Side-chain changes in a minibinder against a plant molybdopterin synthase

The target is the catalytic subunit of molybdopterin synthase from green plants, an enzyme of molybdenum cofactor biosynthesis. The site comprises one face of a helix and the neighboring strands and loops, and it mixes aromatic, aliphatic and charged side chains. All structures here are modeled, so every effect on binding is a prediction rather than a measurement.

Target sequence: MVGDDGDVVEIVEEVIDLKKYVDVVRDDGAGAIATFLGTTRDMFEDKRVLELRYEAYHAMALEHLRRICKVARSRWALTRIAIVHRIGVVGVGEESVLVAVSSVHRKESLHACEFLIDELKASVPIWKKEVYETGDAWKQNSEFLSRNSLVTTPAAVGGASDVARV

Starting binder, 75 residues: GEEDLKEARKLHKELKKIGEKIMAIVDSDDEDDIKEKKKLLKEARKTRNKLREKAKGDPHLIYKADFLIEFLESQ

Here is the predicted structure of the unmutated complex.
Amino acid sequence: MVGDDGDVVEIVEEVIDLKKYVDVVRDDGAGAIATFLGTTRDMFEDKRVLELRYEAYHAMALEHLRRICKVARSRWALTRIAIVHRIGVVGVGEESVLVAVSSVHRKESLHACEFLIDELKASVPIWKKEVYETGDAWKQNSEFLSRNSLVTTPAAVGGASDVARV
Amino acid sequence: GEEDLKEARKLHKELKKIGEKIMAIVDSDDEDDIKEKKKLLKEARKTRNKLREKAKGDPHLIYKADFLIEFLESQ
């Protein structure tokens, strides 16, 4: 099992310094860097989004990010990994997350990058409030709920919700 | 009421601290740490249950507490 090779995982409040994290994963022995940037869109379900507000269980989010990096390294030969998530207020068009992965050849970094963002979104203890012109809403992580707790309906006498196995 | 929500926020701070203690030993193979993690999980569940009683006026706080329990149990 491949151990930690200096992976960088961070939770920050400031605007993400994209060049910093791309440079962190740059390596003379790596011929590829793959990146993903999550940005705030201006519309959700016909509502105009003004901003996102992110909260996190900070220490636990960092540990989760470290663990998914270990999983990625168990699947692909990777050189370096950087993951940073921004918390607090993230405006329209601004980045909330960057994943950067380097590897000798492109397939490993592209596949790992996709895996990392998918796992991050599925289970990281970071959540967002979408702020609209017309109100706001905290968004639940539906994939995490479906993976871990979808069968907890003790009072459903009608039985309609007791078999939501996904 | 307002006093209930203040108590709920205290319980949430306690719950976060328990979660941090669990994560500090989550990967340990030591028998004492494994027992301590189970004890801490039971304490976390009790704290979350008290929080749910007090946090009626803040459904997002309840959601975060429930999320944390499921997250910790998945570790």

The binder meets the site mainly through its first and third helices. Each round introduces one mutation into the parent, the best binder found so far.

The first round, p.Leu68Val in the third helix, leaves predicted binding about unchanged. Valine touches the target's Tyr57 and Met60 as leucine does, although the pose shifts and the binder's Lys64 loses a backbone hydrogen bond to Tyr57. A smaller hydrophobic side chain seems tolerable, and the parent is kept.

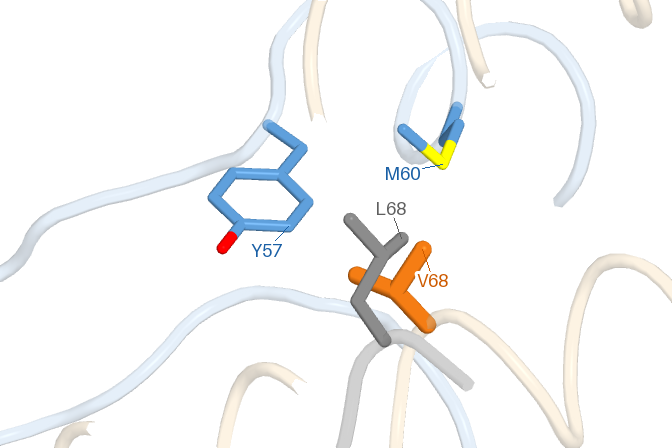
The mutation p.Leu68Val beside target Tyr57 and Met60, with the old side chain gray, the new one orange and target residues blue. Only one of the repeated predictions is pictured each time, with dashes for its possible hydrogen bonds; the text counts only contacts that most of the models share.

In the first helix, p.Glu20Tyr is also neutral by the score. Glutamate lies against the target's Ala59, and the ring additionally reaches Met60, while the binder's Met23 loses contact with target Glu63. The gain and loss may cancel, and Glu20 stays.

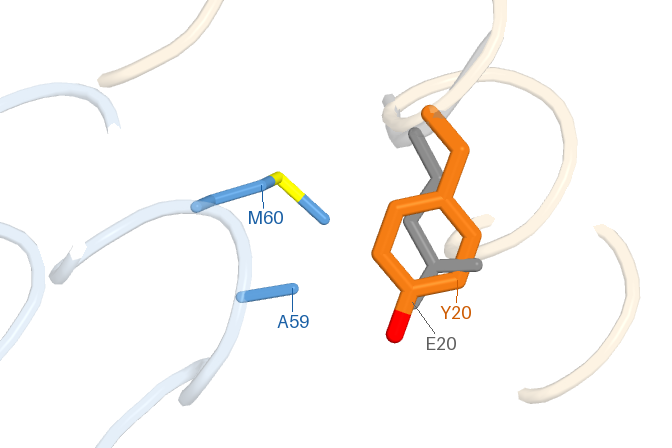
Position 20 in p.Glu20Tyr, with target Ala59 and Met60.

The next mutation, p.Glu70Arg in the third helix, is strongly favored by the calculation. Glutamate rests on the target's Phe144, whereas arginine only grazes Phe144 and Leu145, and the binder's Tyr63 loses contact with target Gln140. These contacts do not explain the gain, which may arise from the reversal of charge. This variant becomes the parent.

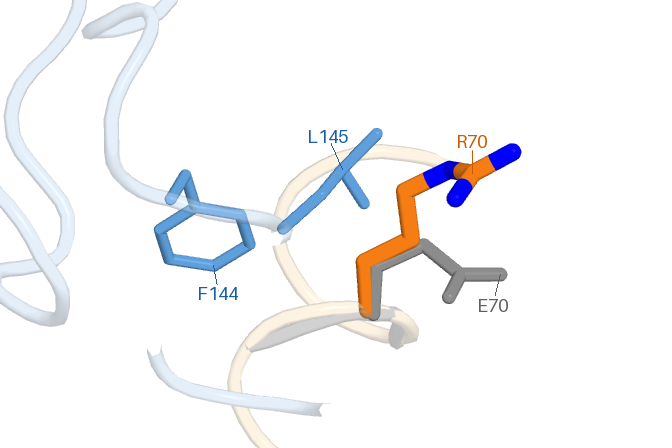
The mutation p.Glu70Arg near target Phe144 and Leu145, with the old binder laid onto the new pose.

At the binder's C-terminus, p.Gln75Trp is expected to hurt greatly. Glutamine forms a hydrogen bond with the target's Arg67; tryptophan instead leans against His64 and Arg67, and the binder's Val26 loses its own contact with that arginine. The bulky ring appears to be a poor exchange for the polar interaction.

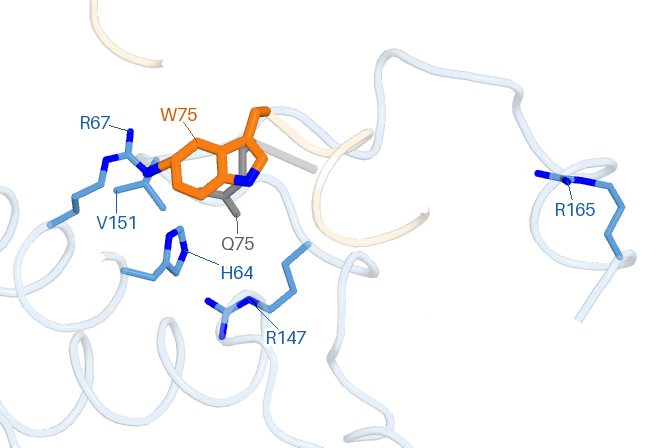
The mutation p.Gln75Trp, with target residues including His64 and Arg67.

The variant carrying p.His60Thr, in the third helix, is a much poorer predicted binder. Histidine hydrogen-bonds to the target's Glu55 and lies against Trp138. Threonine touches and hydrogen-bonds to Trp138 but leaves Glu55, which forms a salt bridge with the binder's Lys64. The new bonds apparently cannot replace a ring that spans both target residues.

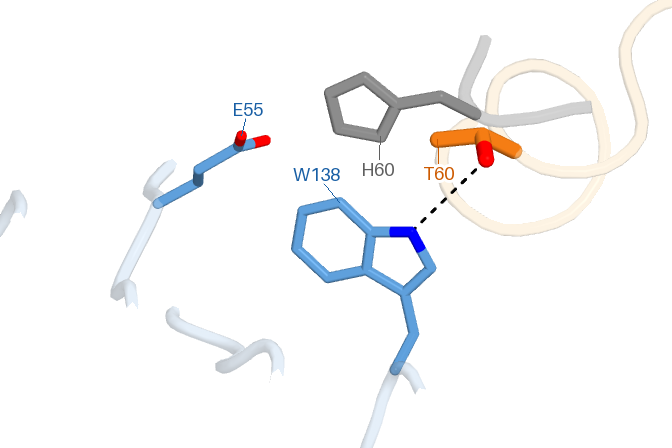
Target Glu55 and Trp138 around the mutation p.His60Thr.

Returning to position 70, p.Arg70Asn is inferior by the score. The pose shifts, and asparagine meets the target's Leu150 in place of arginine's faint contacts with Phe144 and Leu145. Losing the positive charge or the length may be responsible, and Arg70 is retained.

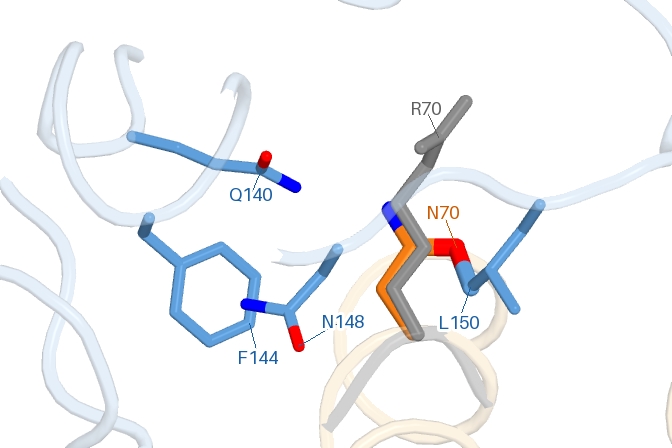
The mutation p.Arg70Asn near target Phe144 and Leu150, with the old binder laid onto the new pose.

In the following round, p.Leu72Lys is heavily disfavored by the calculation. This third-helix leucine only brushes the target's Met60, but lysine brings a positive charge close to target Arg147. The pose shifts, and despite some new contacts elsewhere, the binder's Lys16, Glu20 and Met23 lose contacts with target Tyr57 or Met60. Charge repulsion and the displaced first helix are plausible causes.

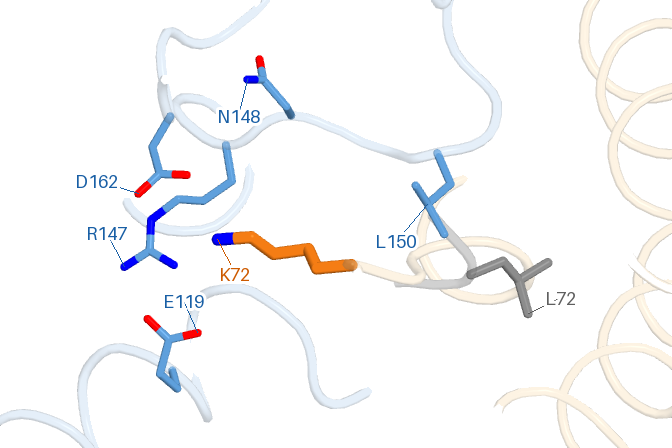
The mutation p.Leu72Lys near target Arg147, with the old binder laid onto the new pose.

Removing a hydroxyl from the third helix with p.Tyr63Phe is expected to help. Tyrosine sits against the target's Trp127 and Trp138; phenylalanine keeps both and also reaches Lys139. The less polar ring may settle more comfortably against the two tryptophans. The new parent carries both Phe63 and Arg70.

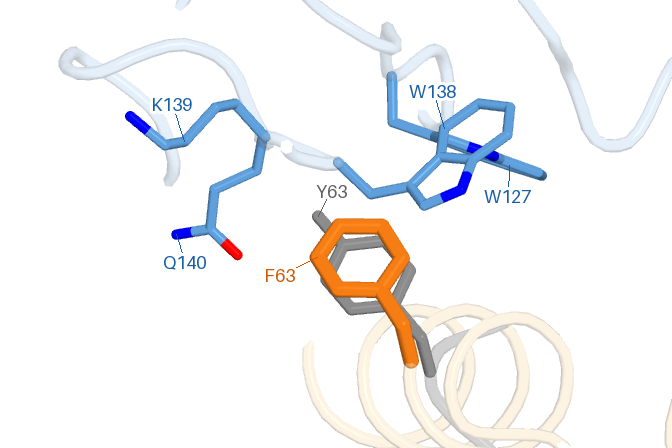
The mutation p.Tyr63Phe among target Trp127, Trp138, Lys139 and Gln140.

At the same position, p.Phe63Glu proves far inferior by the score. Glutamate holds no lasting contact with the target, giving up Trp127, Trp138 and Lys139. The pose shifts, the binder's His60 leaves Trp138, and its Phe67 and Arg70 leave target Gln140. A carboxylate seems ill suited to this aromatic surface.

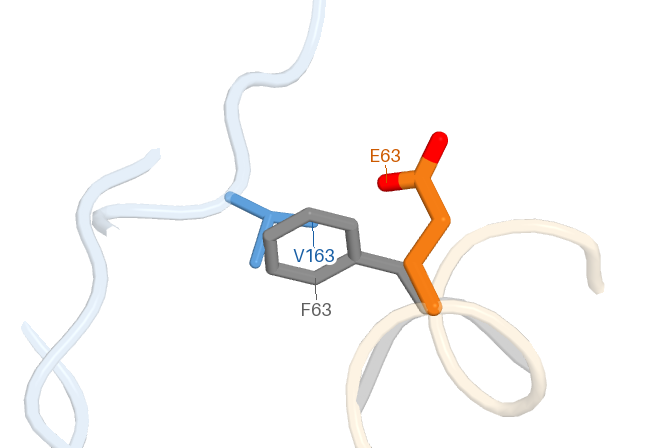
The mutation p.Phe63Glu and target Val163, with the old binder laid onto the new pose.

With p.Arg70Lys, the calculation finds no real difference. In the current parent, arginine hydrogen-bonds to the target's Gln140, while lysine merely skims Gln140, Phe144 and Leu145. That bond therefore looks dispensable. Together with the glutamate and asparagine results, this suggests that a long, positively charged side chain is what counts. The parent remains as it is.

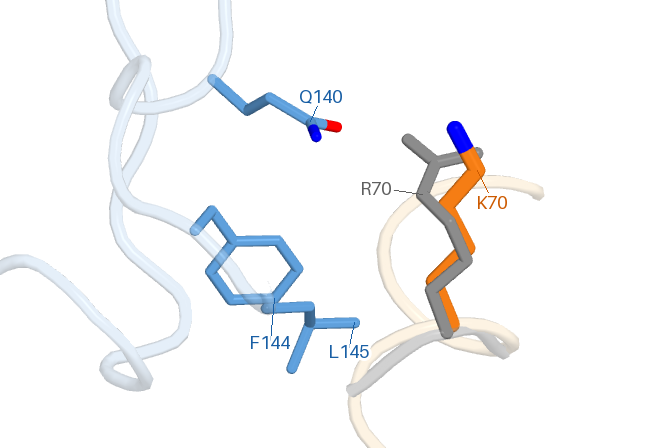
Position 70 in p.Arg70Lys, with target Gln140, Phe144 and Leu145.

Adding a hydroxyl to the third helix through p.Phe67Tyr yields a poorer predicted binder. Both rings contact the target's Pro125, Trp127, Gln140 and Phe144. Tyrosine also hydrogen-bonds to the backbone of Val124 and Ile126, and the binder's Arg70 gains contacts with target Phe144 and Leu150. The added contacts leave the loss unexplained, though stripping water from the hydroxyl might cost more than its bonds return.

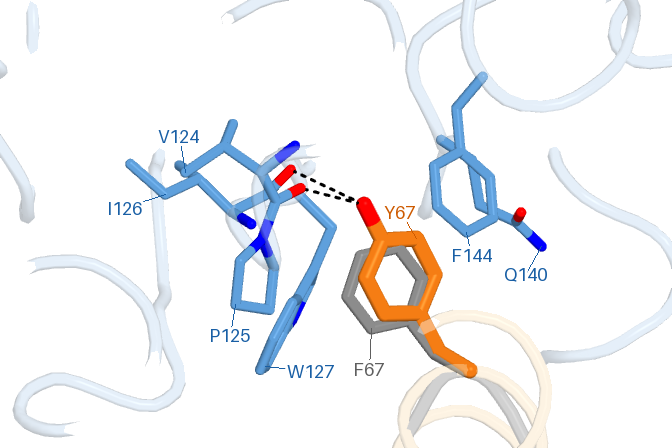
The mutation p.Phe67Tyr, with target Val124, Pro125, Ile126, Trp127, Gln140 and Phe144.

In the loop after the first helix, p.Val26Ile is expected neither to help nor to hurt. Either side chain rests against the target's Arg67, so the extra carbon finds no new partner. Val26 is kept.

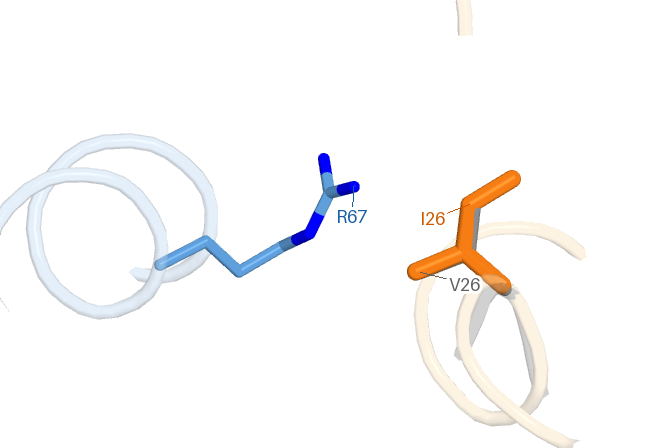
The mutation p.Val26Ile beside target Arg67.

Another round at position 63, p.Phe63Leu, is disfavored by the calculation. Of phenylalanine's contacts with target Trp127, Trp138 and Lys139, leucine preserves only a slight touch on Trp138. The penalty is milder than with glutamate, suggesting that hydrophobicity is useful but that covering this surface takes a broad ring.

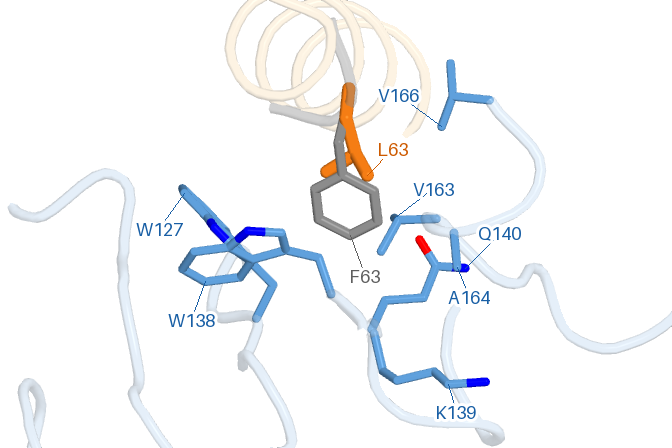
The mutation p.Phe63Leu, with target residues including Trp127, Trp138 and Lys139.

The mutation p.Leu68Glu is expected to hurt severely. Leucine fits against the target's Tyr57 and Met60, whereas the glutamate variant cannot be placed reliably on the target, so its contacts are unknown. Since valine is tolerated here, the likely problem is a charge at a nonpolar contact.

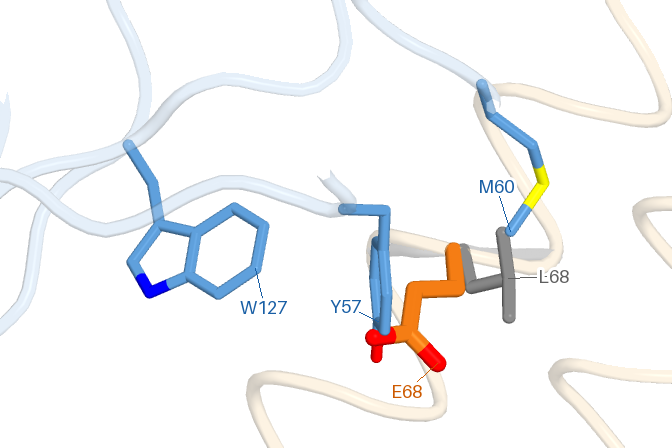
The mutation p.Leu68Glu near target Tyr57, Met60 and Trp127, with the variant laid onto the parent's pose.

In the third helix, p.Phe71Gln gives a much poorer predicted binder. Phenylalanine spans the target's Met60, His64 and Pro125, but glutamine retains only Met60. The binder's Leu72 gains contact with that methionine, while its Glu20, Val26 and Phe63 each lose a target contact. The ring probably supports the fit well beyond its own position.

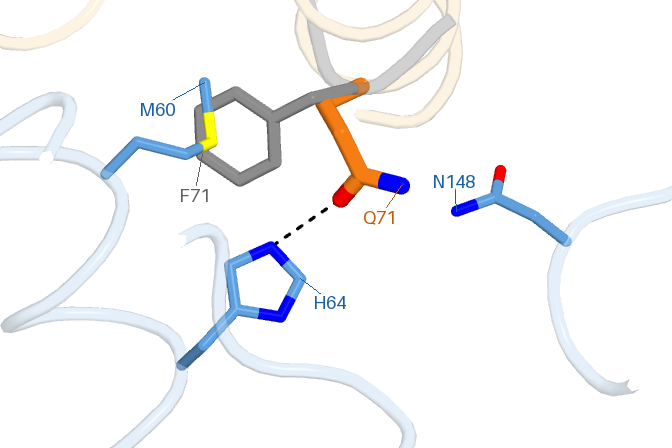
The mutation p.Phe71Gln near target Met60 and His64, with the old binder laid onto the new pose.

The best design overall combines p.Glu70Arg and p.Tyr63Phe. It is far superior to the starting binder by the score, and its interface is predicted with confidence.

Final binder: GEEDLKEARKLHKELKKIGEKIMAIVDSDDEDDIKEKKKLLKEARKTRNKLREKAKGDPHLIFKADFLIRFLESQ

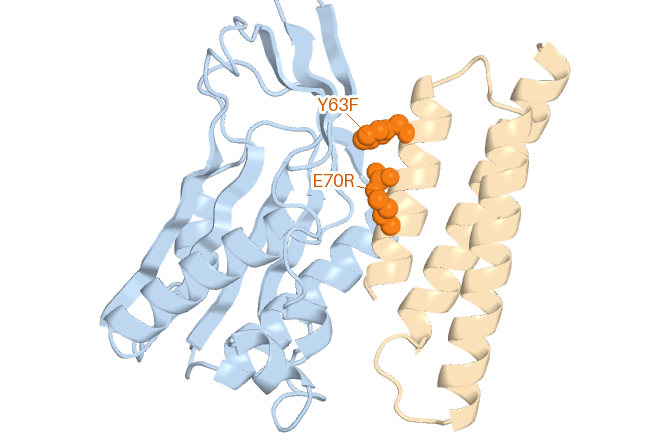
The final complex, with the target pale blue, the binder pale orange and the side chains that differ from the start as orange spheres.

For this target, the predictions favor a third helix that presents a largely aromatic face. Phenylalanine is preferred at binder position 63 against target Trp127 and Trp138, at 67 against Pro125, Trp127 and Phe144, and at 71 against Met60, His64 and Pro125. Position 68 calls for a hydrophobic side chain, leucine or valine, against target Tyr57 and Met60. Around this core, the calculation favors the binder's His60 between target Glu55 and Trp138, arginine or lysine at 70, and Gln75 bonded to target Arg67. Binder positions 20 and 26 accept the substitutions tried, with no predicted benefit.

The predictions argue against glutamate at binder positions 63, 68 and 70, lysine at 72 near target Arg147, and tryptophan at 75. They also discourage smaller replacements for the rings at 60, 63 and 71, and hydroxyls on the rings at 63 and 67, even where, as at 67, the hydroxyl makes new hydrogen bonds.